The target is a DUF2922 domain-containing protein from Vagococcus.

Target sequence: MYESISKKLQLIFVNGAGSSNTISPRLFREELTSPEVQSWMDRFCELGLFYSTDKQMPLYTEKKAARIVETKTTEIFNVSKDGDSPELG

Starting minibinder: DNAFFNMAEFYESAESLSDFEGHILLIMLSQANALYKIDKKQAKKNLKKIKKIAKELLKETKDPKEKKALKKLIRNIQKMIDKIDKEQ

Backbone model:
Amino acid sequence: MYESISKKLQLIFVNGAGSSNTISPRLFREELTSPEVQSWMDRFCELGLFYSTDKQMPLYTEKKAARIVETKTTEIFNVSKDGDSPELG
Amino acid sequence: DNAFFNMAEFYESAESLSDFEGHILLIMLSQANALYKIDKKQAKKNLKKIKKIAKELLKETKDPKEKKALKKLIRNIQKMIDKIDKEQ
């Protein structure tokens, strides 16, 4: 029985097709303020990254949301080699 | 050739950056690396913008260890810009 907790910062943008594109910085402080995050997301949008040069679809047209997602995993069981069951196909 | 530069070098620089700002810069660089395969001219333009952003962060950074890491990151960005210039 093993328990793990992970935290992931999601920076969510709208792309040129109206869908969402998300980036997740690997490290971050939990006391980030809304103005700090919004400012950096605006800088990211200003890079003008696009999906295809032919269509000029921007990947990050404007900021949509930012959130910290916490995932708690409690491993009840983990099959290693001993998890080999007879194969039925 | 799909890989323009080795992101491990930039990652090592960012390990000295303790926080969000350094790591969002790495994502920006990863995007520029991918863009290089499609449009070298645009990738160079984006690298110049990222370098400017890194220099602005450097002005606001007070911790000597983080300043050193940021200076190294800026030098690496310049190396990539120079590499594109040599190819043209």

No assay stands behind what follows: every structure and every effect on binding is a model's prediction.

## Mutant 1

Problem: Is binding lost with the changes H23A, Q31G and I53F in the starting binder?

Solution: Yes, predicted binding declines. In binder helix 2, A23 keeps target P25 but gives up R26 and L27, and G31 leaves target L49. In helix 3, F53 adds target L47 to W40 and R43. Binder I24 also loses target I23 and F44, suggesting that the packing shifts.

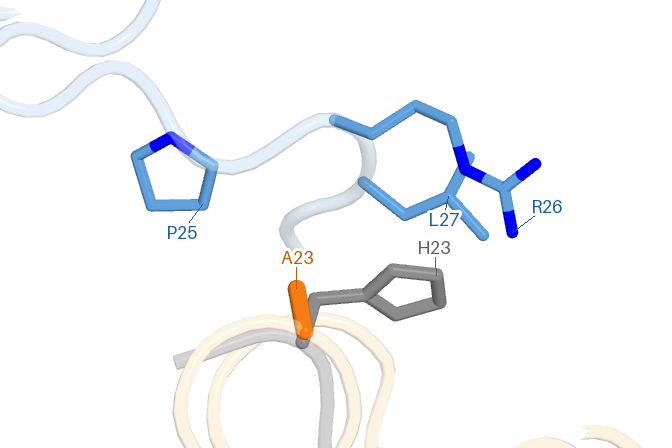
H23A beside target P25, R26 and L27, with the old side chain gray, the new one orange and target residues blue. Each close-up shows one of several predicted models, with close polar atoms joined by dashes; the text follows the consensus of the predictions, so the two can differ.

## Mutant 2

Problem: Predict the effect of F20Q, L35E and N46E on complex formation.

Solution: It is predicted to be strongly disfavoured, with no reliable bound structure. Binder F20, in helix 2, sits among target L9, L11, P25, F28, L32 and W40, a nonpolar patch that probably suits glutamine poorly. The glutamates bring charge to sites near target L47, L49 and F50.

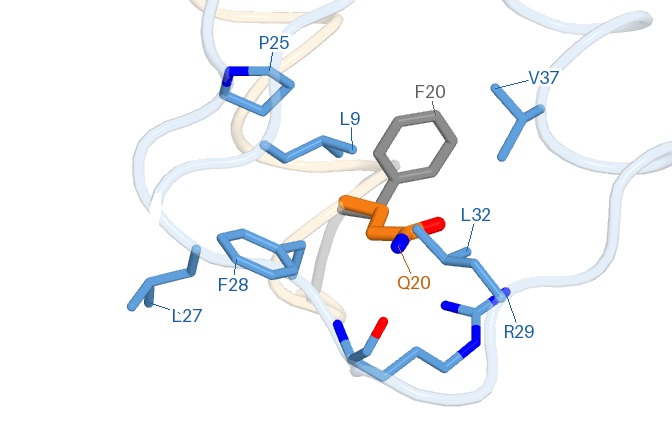
F20Q, overlaid on the earlier pose, near target L9, P25, F28 and L32.

## Mutant 3

Problem: Would you expect D19N, E21F and Q31F to loosen the binder's hold?

Solution: Yes, the modelled hold loosens greatly, leaving the binder's placement uncertain. Binder D19, in the loop before helix 2, and E21, within that helix, both form salt bridges with target R29, which neutral replacements cannot do. F31 might also crowd target L49.

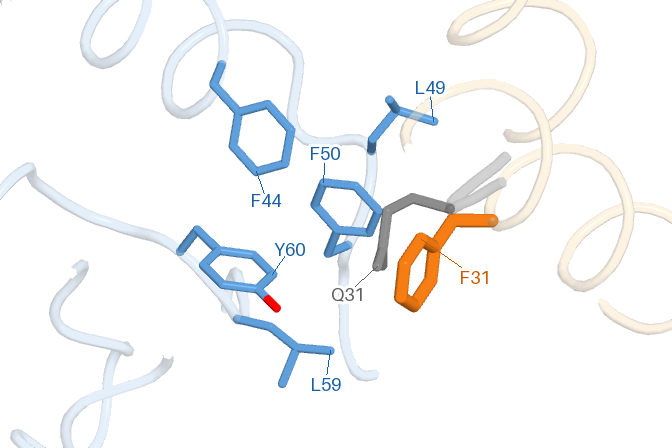
Q31F near target F44, L49 and F50.

## Mutant 4

Problem: Comment on whether F20N, L35V and I38Q favour or disfavour binding.

Solution: They heavily disfavour predicted binding, and no convincing complex emerges. Small, polar asparagine probably cannot fill the pocket that binder F20 occupies. Further along helix 2, valine shortens a side chain that reaches target F50, while the original I38 only brushes target T53.

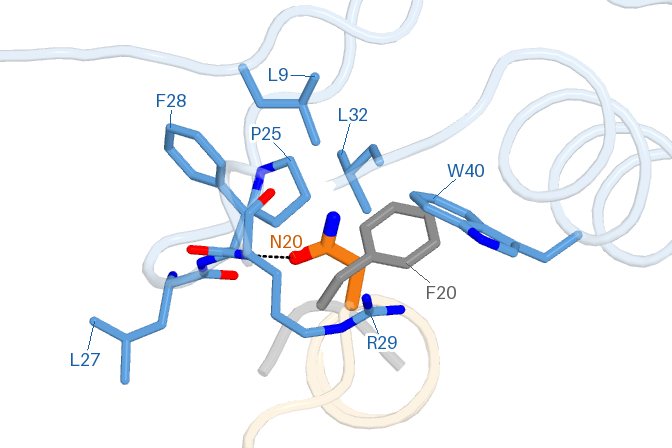
F20N near target L9, F28, L32 and W40.

## Mutant 5

Problem: Hypothetically, would L17A, I27M and Q42E make binding worse or better?

Solution: Worse, by prediction. In helix 2, M27 keeps target I23, P25 and F44 and adds S24, but binder I24 loses target I23 and F44, perhaps displaced by the longer chain. In helix 3, Q42E gives up target F50. Binder position 17 makes no lasting contact either way.

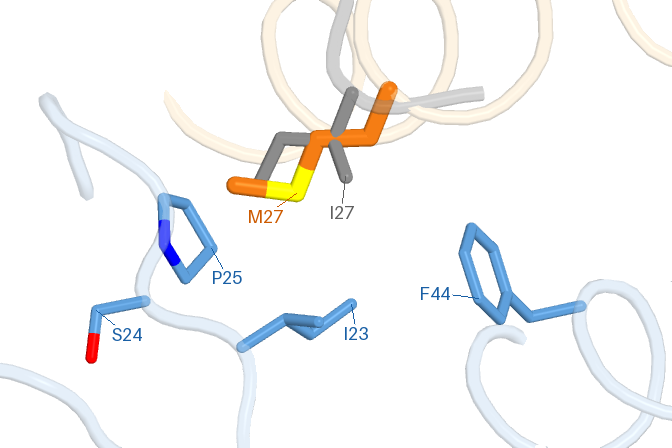
I27M beside target I23, S24, P25 and F44.

## Mutant 6

Problem: Is binding lost with D19F, I27M and K49L?

Solution: Yes, predicted binding falls sharply, with no dependable structure to inspect. F19 cannot form the salt bridge to target R29. In helix 3, binder K49 lies against target L47 and hydrogen bonds to the backbone of target E46, something a leucine side chain cannot do.

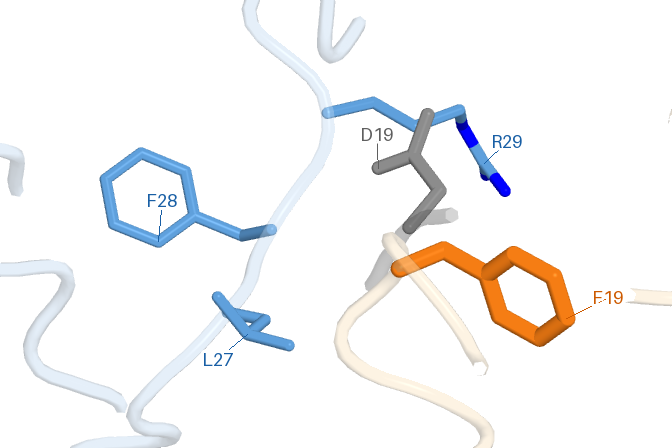
D19F near target L27, F28 and R29.

## Mutant 7

Problem: Predict the effect of H23A, Q31G and Q42K on complex formation.

Solution: It is predicted to be favoured, and this becomes the best design so far. A23 touches target P25 and L27 but drops R26, G31 only grazes target L49 and F50, and K42 leaves target F50. These sparser contacts do not explain the gain. Mutant 1 shares H23A and Q31G, so the difference lies in I53F hurting, Q42K helping, or both. All three changes carry forward.

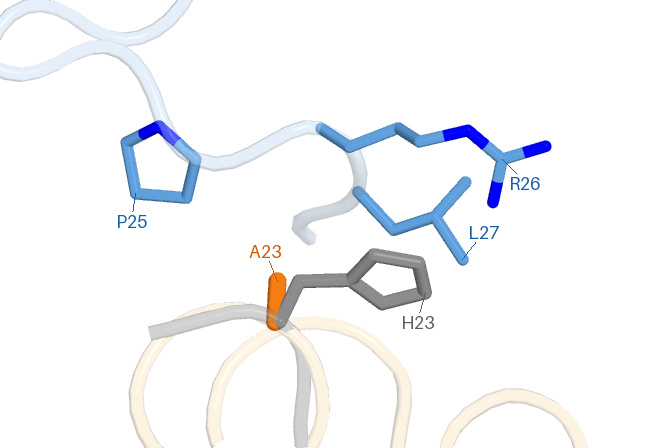
H23A beside target P25, R26 and L27.

## Mutant 8

Problem: Would you expect F20I, A23H and I27A to loosen the hold of this new design?

Solution: Yes, the predicted hold is far looser, with no clear binding position. Histidine returns at binder position 23, while isoleucine replaces the F20 ring and alanine shortens the side chain covering target I23 and F44. Both nonpolar patches may be left underfilled.

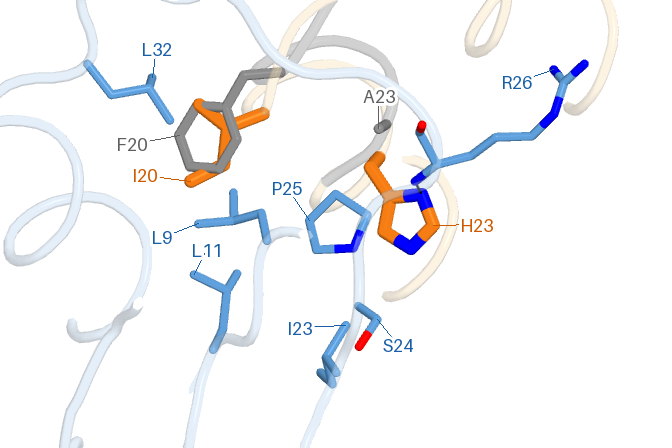
F20I and A23H near target L9, P25, R26 and L32.

## Mutant 9

Problem: Comment on whether I27Y, G31V and K49V favour or disfavour binding.

Solution: They strongly disfavour binding in the model, which cannot place the binder reliably. Tyrosine adds bulk where binder I27 meets target I23 and F44, and valine adds branching near target L49 and F50, so helix 2 may be crowded. K49V shortens a side chain touching target L47.

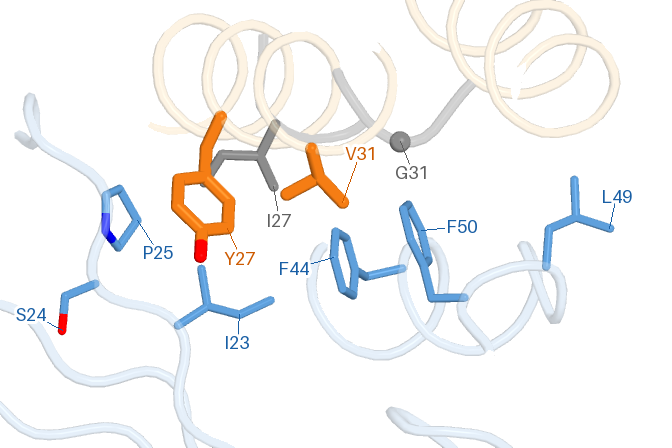
I27Y and G31V near target I23, F44, L49 and F50.

## Mutant 10

Problem: Hypothetically, would F20L, I24V and L57Y make binding worse or better?

Solution: Much worse, according to the prediction, and the bound arrangement is unresolved. Binder F20, I24 and L57 all touch target W40, the last from helix 3. The replacements remain largely nonpolar, which suggests that shape matters around this tryptophan as well as hydrophobicity.

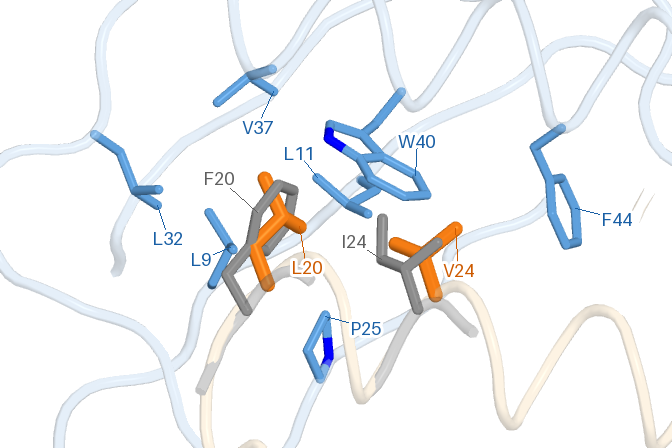
F20L and I24V near target L9, P25, L32 and W40.

## Mutant 11

Problem: Is binding lost with F20H, E21V and I27F?

Solution: Yes, computed binding declines steeply, without a trustworthy complex. Histidine puts a smaller, more polar ring at binder position 20, valine removes the E21 salt bridge to target R29, and phenylalanine may be too bulky against target I23 and F44. Any could contribute.

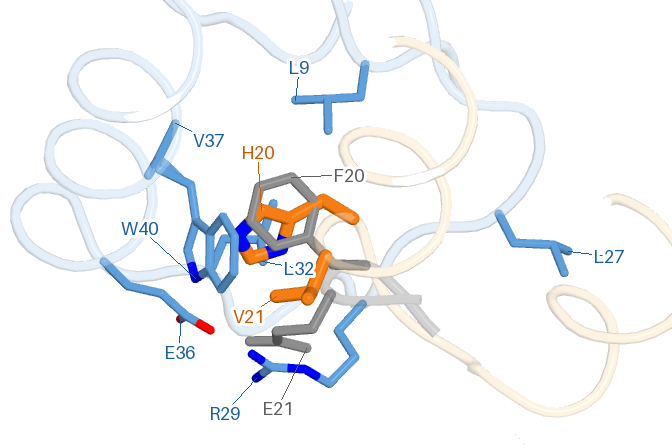
F20H and E21V near target R29, L32, E36 and W40.

## Mutant 12

Problem: Predict the effect of D19K, A32N and L57I on complex formation.

Solution: It is predicted to be greatly disfavoured. Binder D19 touches target L27, F28 and R29, whereas K19 keeps only L27 and may be repelled by the arginine. N32, in helix 2, makes fuller contact with target L49, and I57 retains target W40. Even a new hydrogen bond from binder N46 to the target's L47 backbone does not compensate.

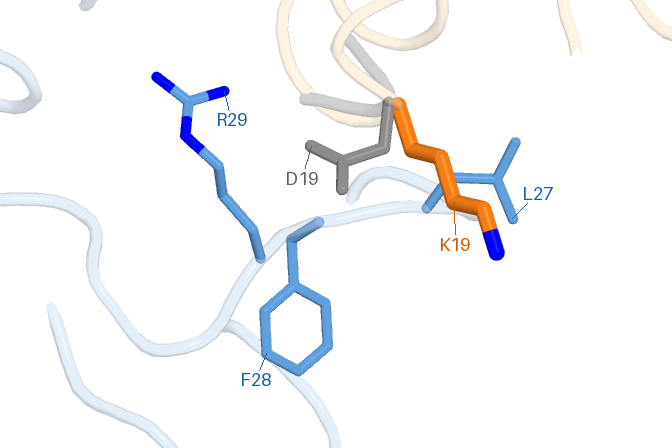
D19K beside target L27, F28 and R29.

## Mutant 13

Problem: Would you expect D19K, E21A and I24L to loosen the binder's hold?

Solution: Yes, the modelled hold loosens severely. Both salt bridges to target R29 vanish, and K19 lies against that arginine, probably an unfavourable pairing of positive charges. A21 still touches target W40. L24 adds target P25 and F44 to W40, but binder M28 loses target R43.

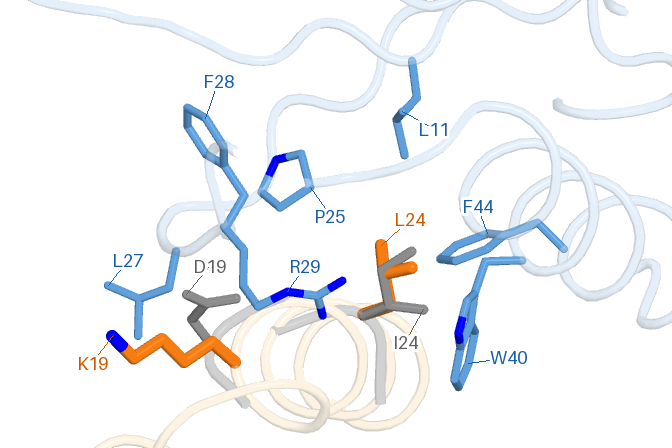
I24L and D19K near target P25, R29, W40 and F44.

## Mutant 14

Problem: Comment on whether I24E, I53L and E56R favour or disfavour binding.

Solution: They are predicted to disfavour it strongly, giving no credible structure. Glutamate would bury a charge where binder I24 meets target W40. In helix 3, E56R turns a salt bridge with target R43 into likely repulsion, and I53L reshapes a side chain touching target W40 and R43.

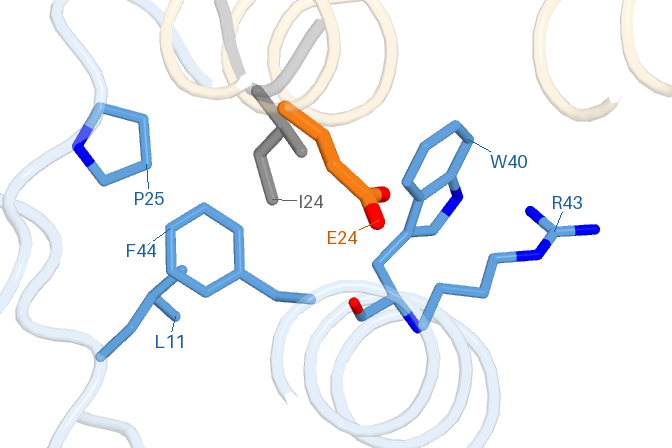
I24E, overlaid on the earlier pose, near target P25, W40 and F44.

## Mutant 15

Problem: Hypothetically, would D19E, F20Y and L25V make binding worse or better?

Solution: Far worse, in the model, with no settled placement. Tyrosine's hydroxyl may fit poorly in the nonpolar pocket around binder F20. However, the acid facing target R29 also lengthens and a helix 2 side chain touching target W40 shrinks, so the cause stays open.

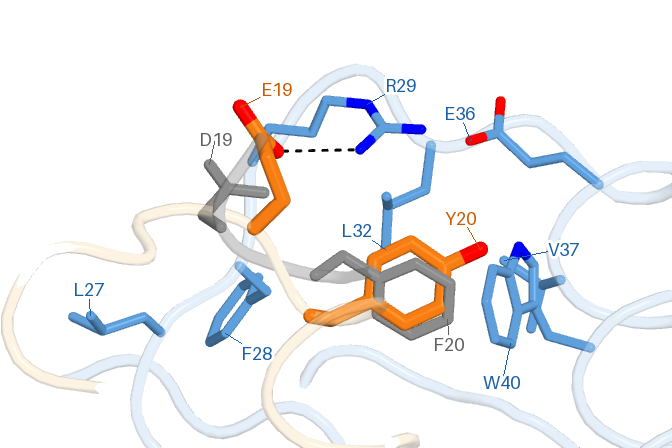
F20Y and D19E near target F28, R29, L32 and W40.

## Mutant 16

Problem: Is binding lost with F20H, M28L and A32M?

Solution: Yes, predicted binding drops greatly, and the complex is ill defined. Besides making binder position 20 more polar, this mutant replaces M28, whose flexible chain spans target W40, R43, F44 and L47 from helix 2. Branched leucine may lack that reach, and M32 could crowd target L49.

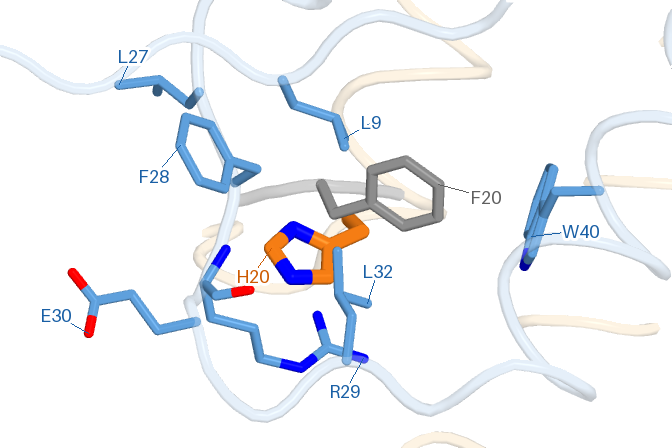
F20H, overlaid on the earlier pose, near target L9, F28, L32 and W40.

## Mutant 17

Problem: Predict the effect of D19S, I38R and N46A on complex formation.

Solution: It is predicted to be favoured, and all three changes join the best design so far. R38, late in helix 2, rests against target Y51, where I38 has no lasting contact; arginine often pairs well with aromatic rings. A46 eases away from target L49, which binder M28 now reaches. S19 only skims target L27, so the D19 salt bridge to target R29 appears dispensable here. No single change can be credited.

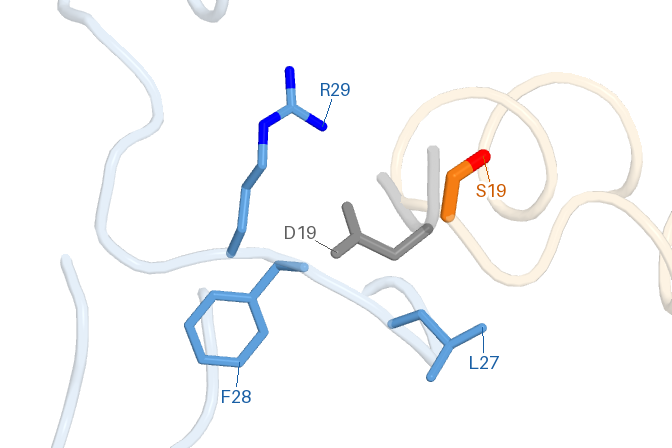
D19S beside target L27, F28 and R29.

## Mutant 18

Problem: Would you expect Y11E, K59N and E87Q to loosen the binder's hold?

Solution: No, the predicted hold is essentially unchanged, and the changes are not kept. These positions, in binder helices 1, 3 and 4, make no persistent target contact before or after, which probably explains their tolerance.

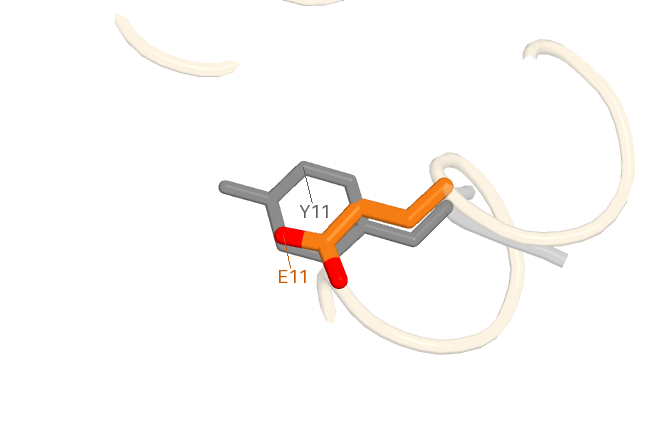
Y11E, with no target residue close enough to draw.

## Mutant 19

Problem: Comment on whether F20W, I24L and L35F favour or disfavour binding.

Solution: They strongly disfavour predicted binding. W20 keeps the partners of binder F20 and adds target L11, E36 and V37, plus a backbone hydrogen bond with target L27. L24 trades target P25 for L11 and F44, and F35 adds target Y51. The richer contacts do not explain the decline, though larger rings may strain the fit.

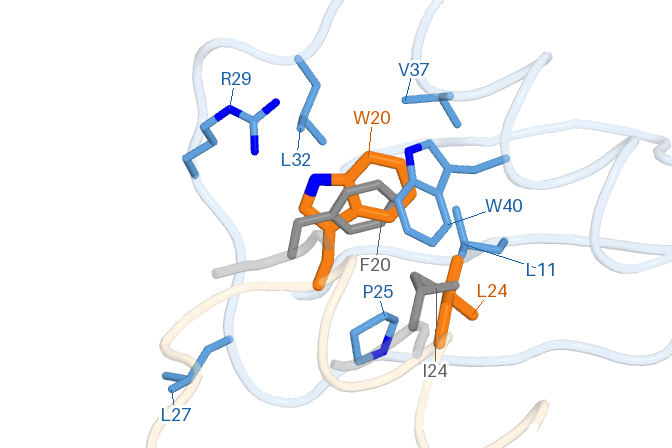
F20W and I24L near target L11, P25, V37 and W40.

## The final design

Mutant 17 is the best overall. It carries D19S, H23A, Q31G, I38R, Q42K and N46A, and is predicted to bind far better than the starting design, through a confidently modelled interface.

Final sequence: DNAFFNMAEFYESAESLSSFEGAILLIMLSGANALYKRDKKKAKKALKKIKKIAKELLKETKDPKEKKALKKLIRNIQKMIDKIDKEQ

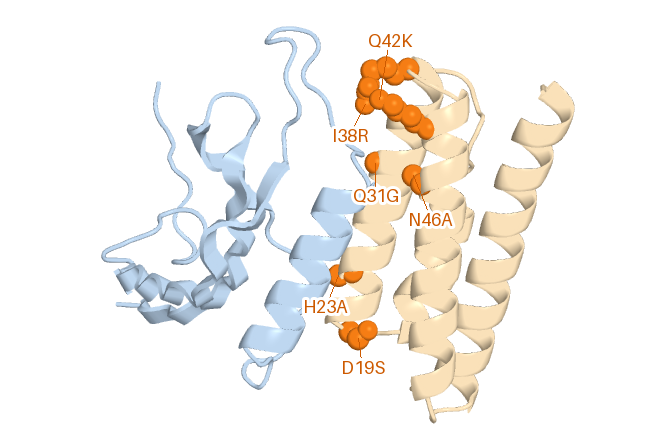
The final complex, with the target pale blue, the binder pale orange and side chains that differ from the start as orange spheres.

The predictions favour a closely fitted nonpolar face on binder helix 2: phenylalanine at 20 among target L9, P25, F28, L32 and W40, isoleucines at 24 and 27 against target W40 and F44 respectively, methionine at 28 spanning both, and leucine at 35 on target L49. From helix 3, binder K49 and I50 cover target L47, and binder I53 meets target W40 and R43.

Around this core, they favour designs that keep acids at binder 21 and 56, facing target R29 and R43. Small residues at binder 19, 23, 31 and 46, with arginine at 38 against target Y51, do well in combination.

They argue against replacing binder F20, adding bulk or charge to the nonpolar core, and putting positive side chains beside target R29 or R43. Every mutant that replaces F20 fares far worse, but each carries other changes too, so these preferences remain inferences.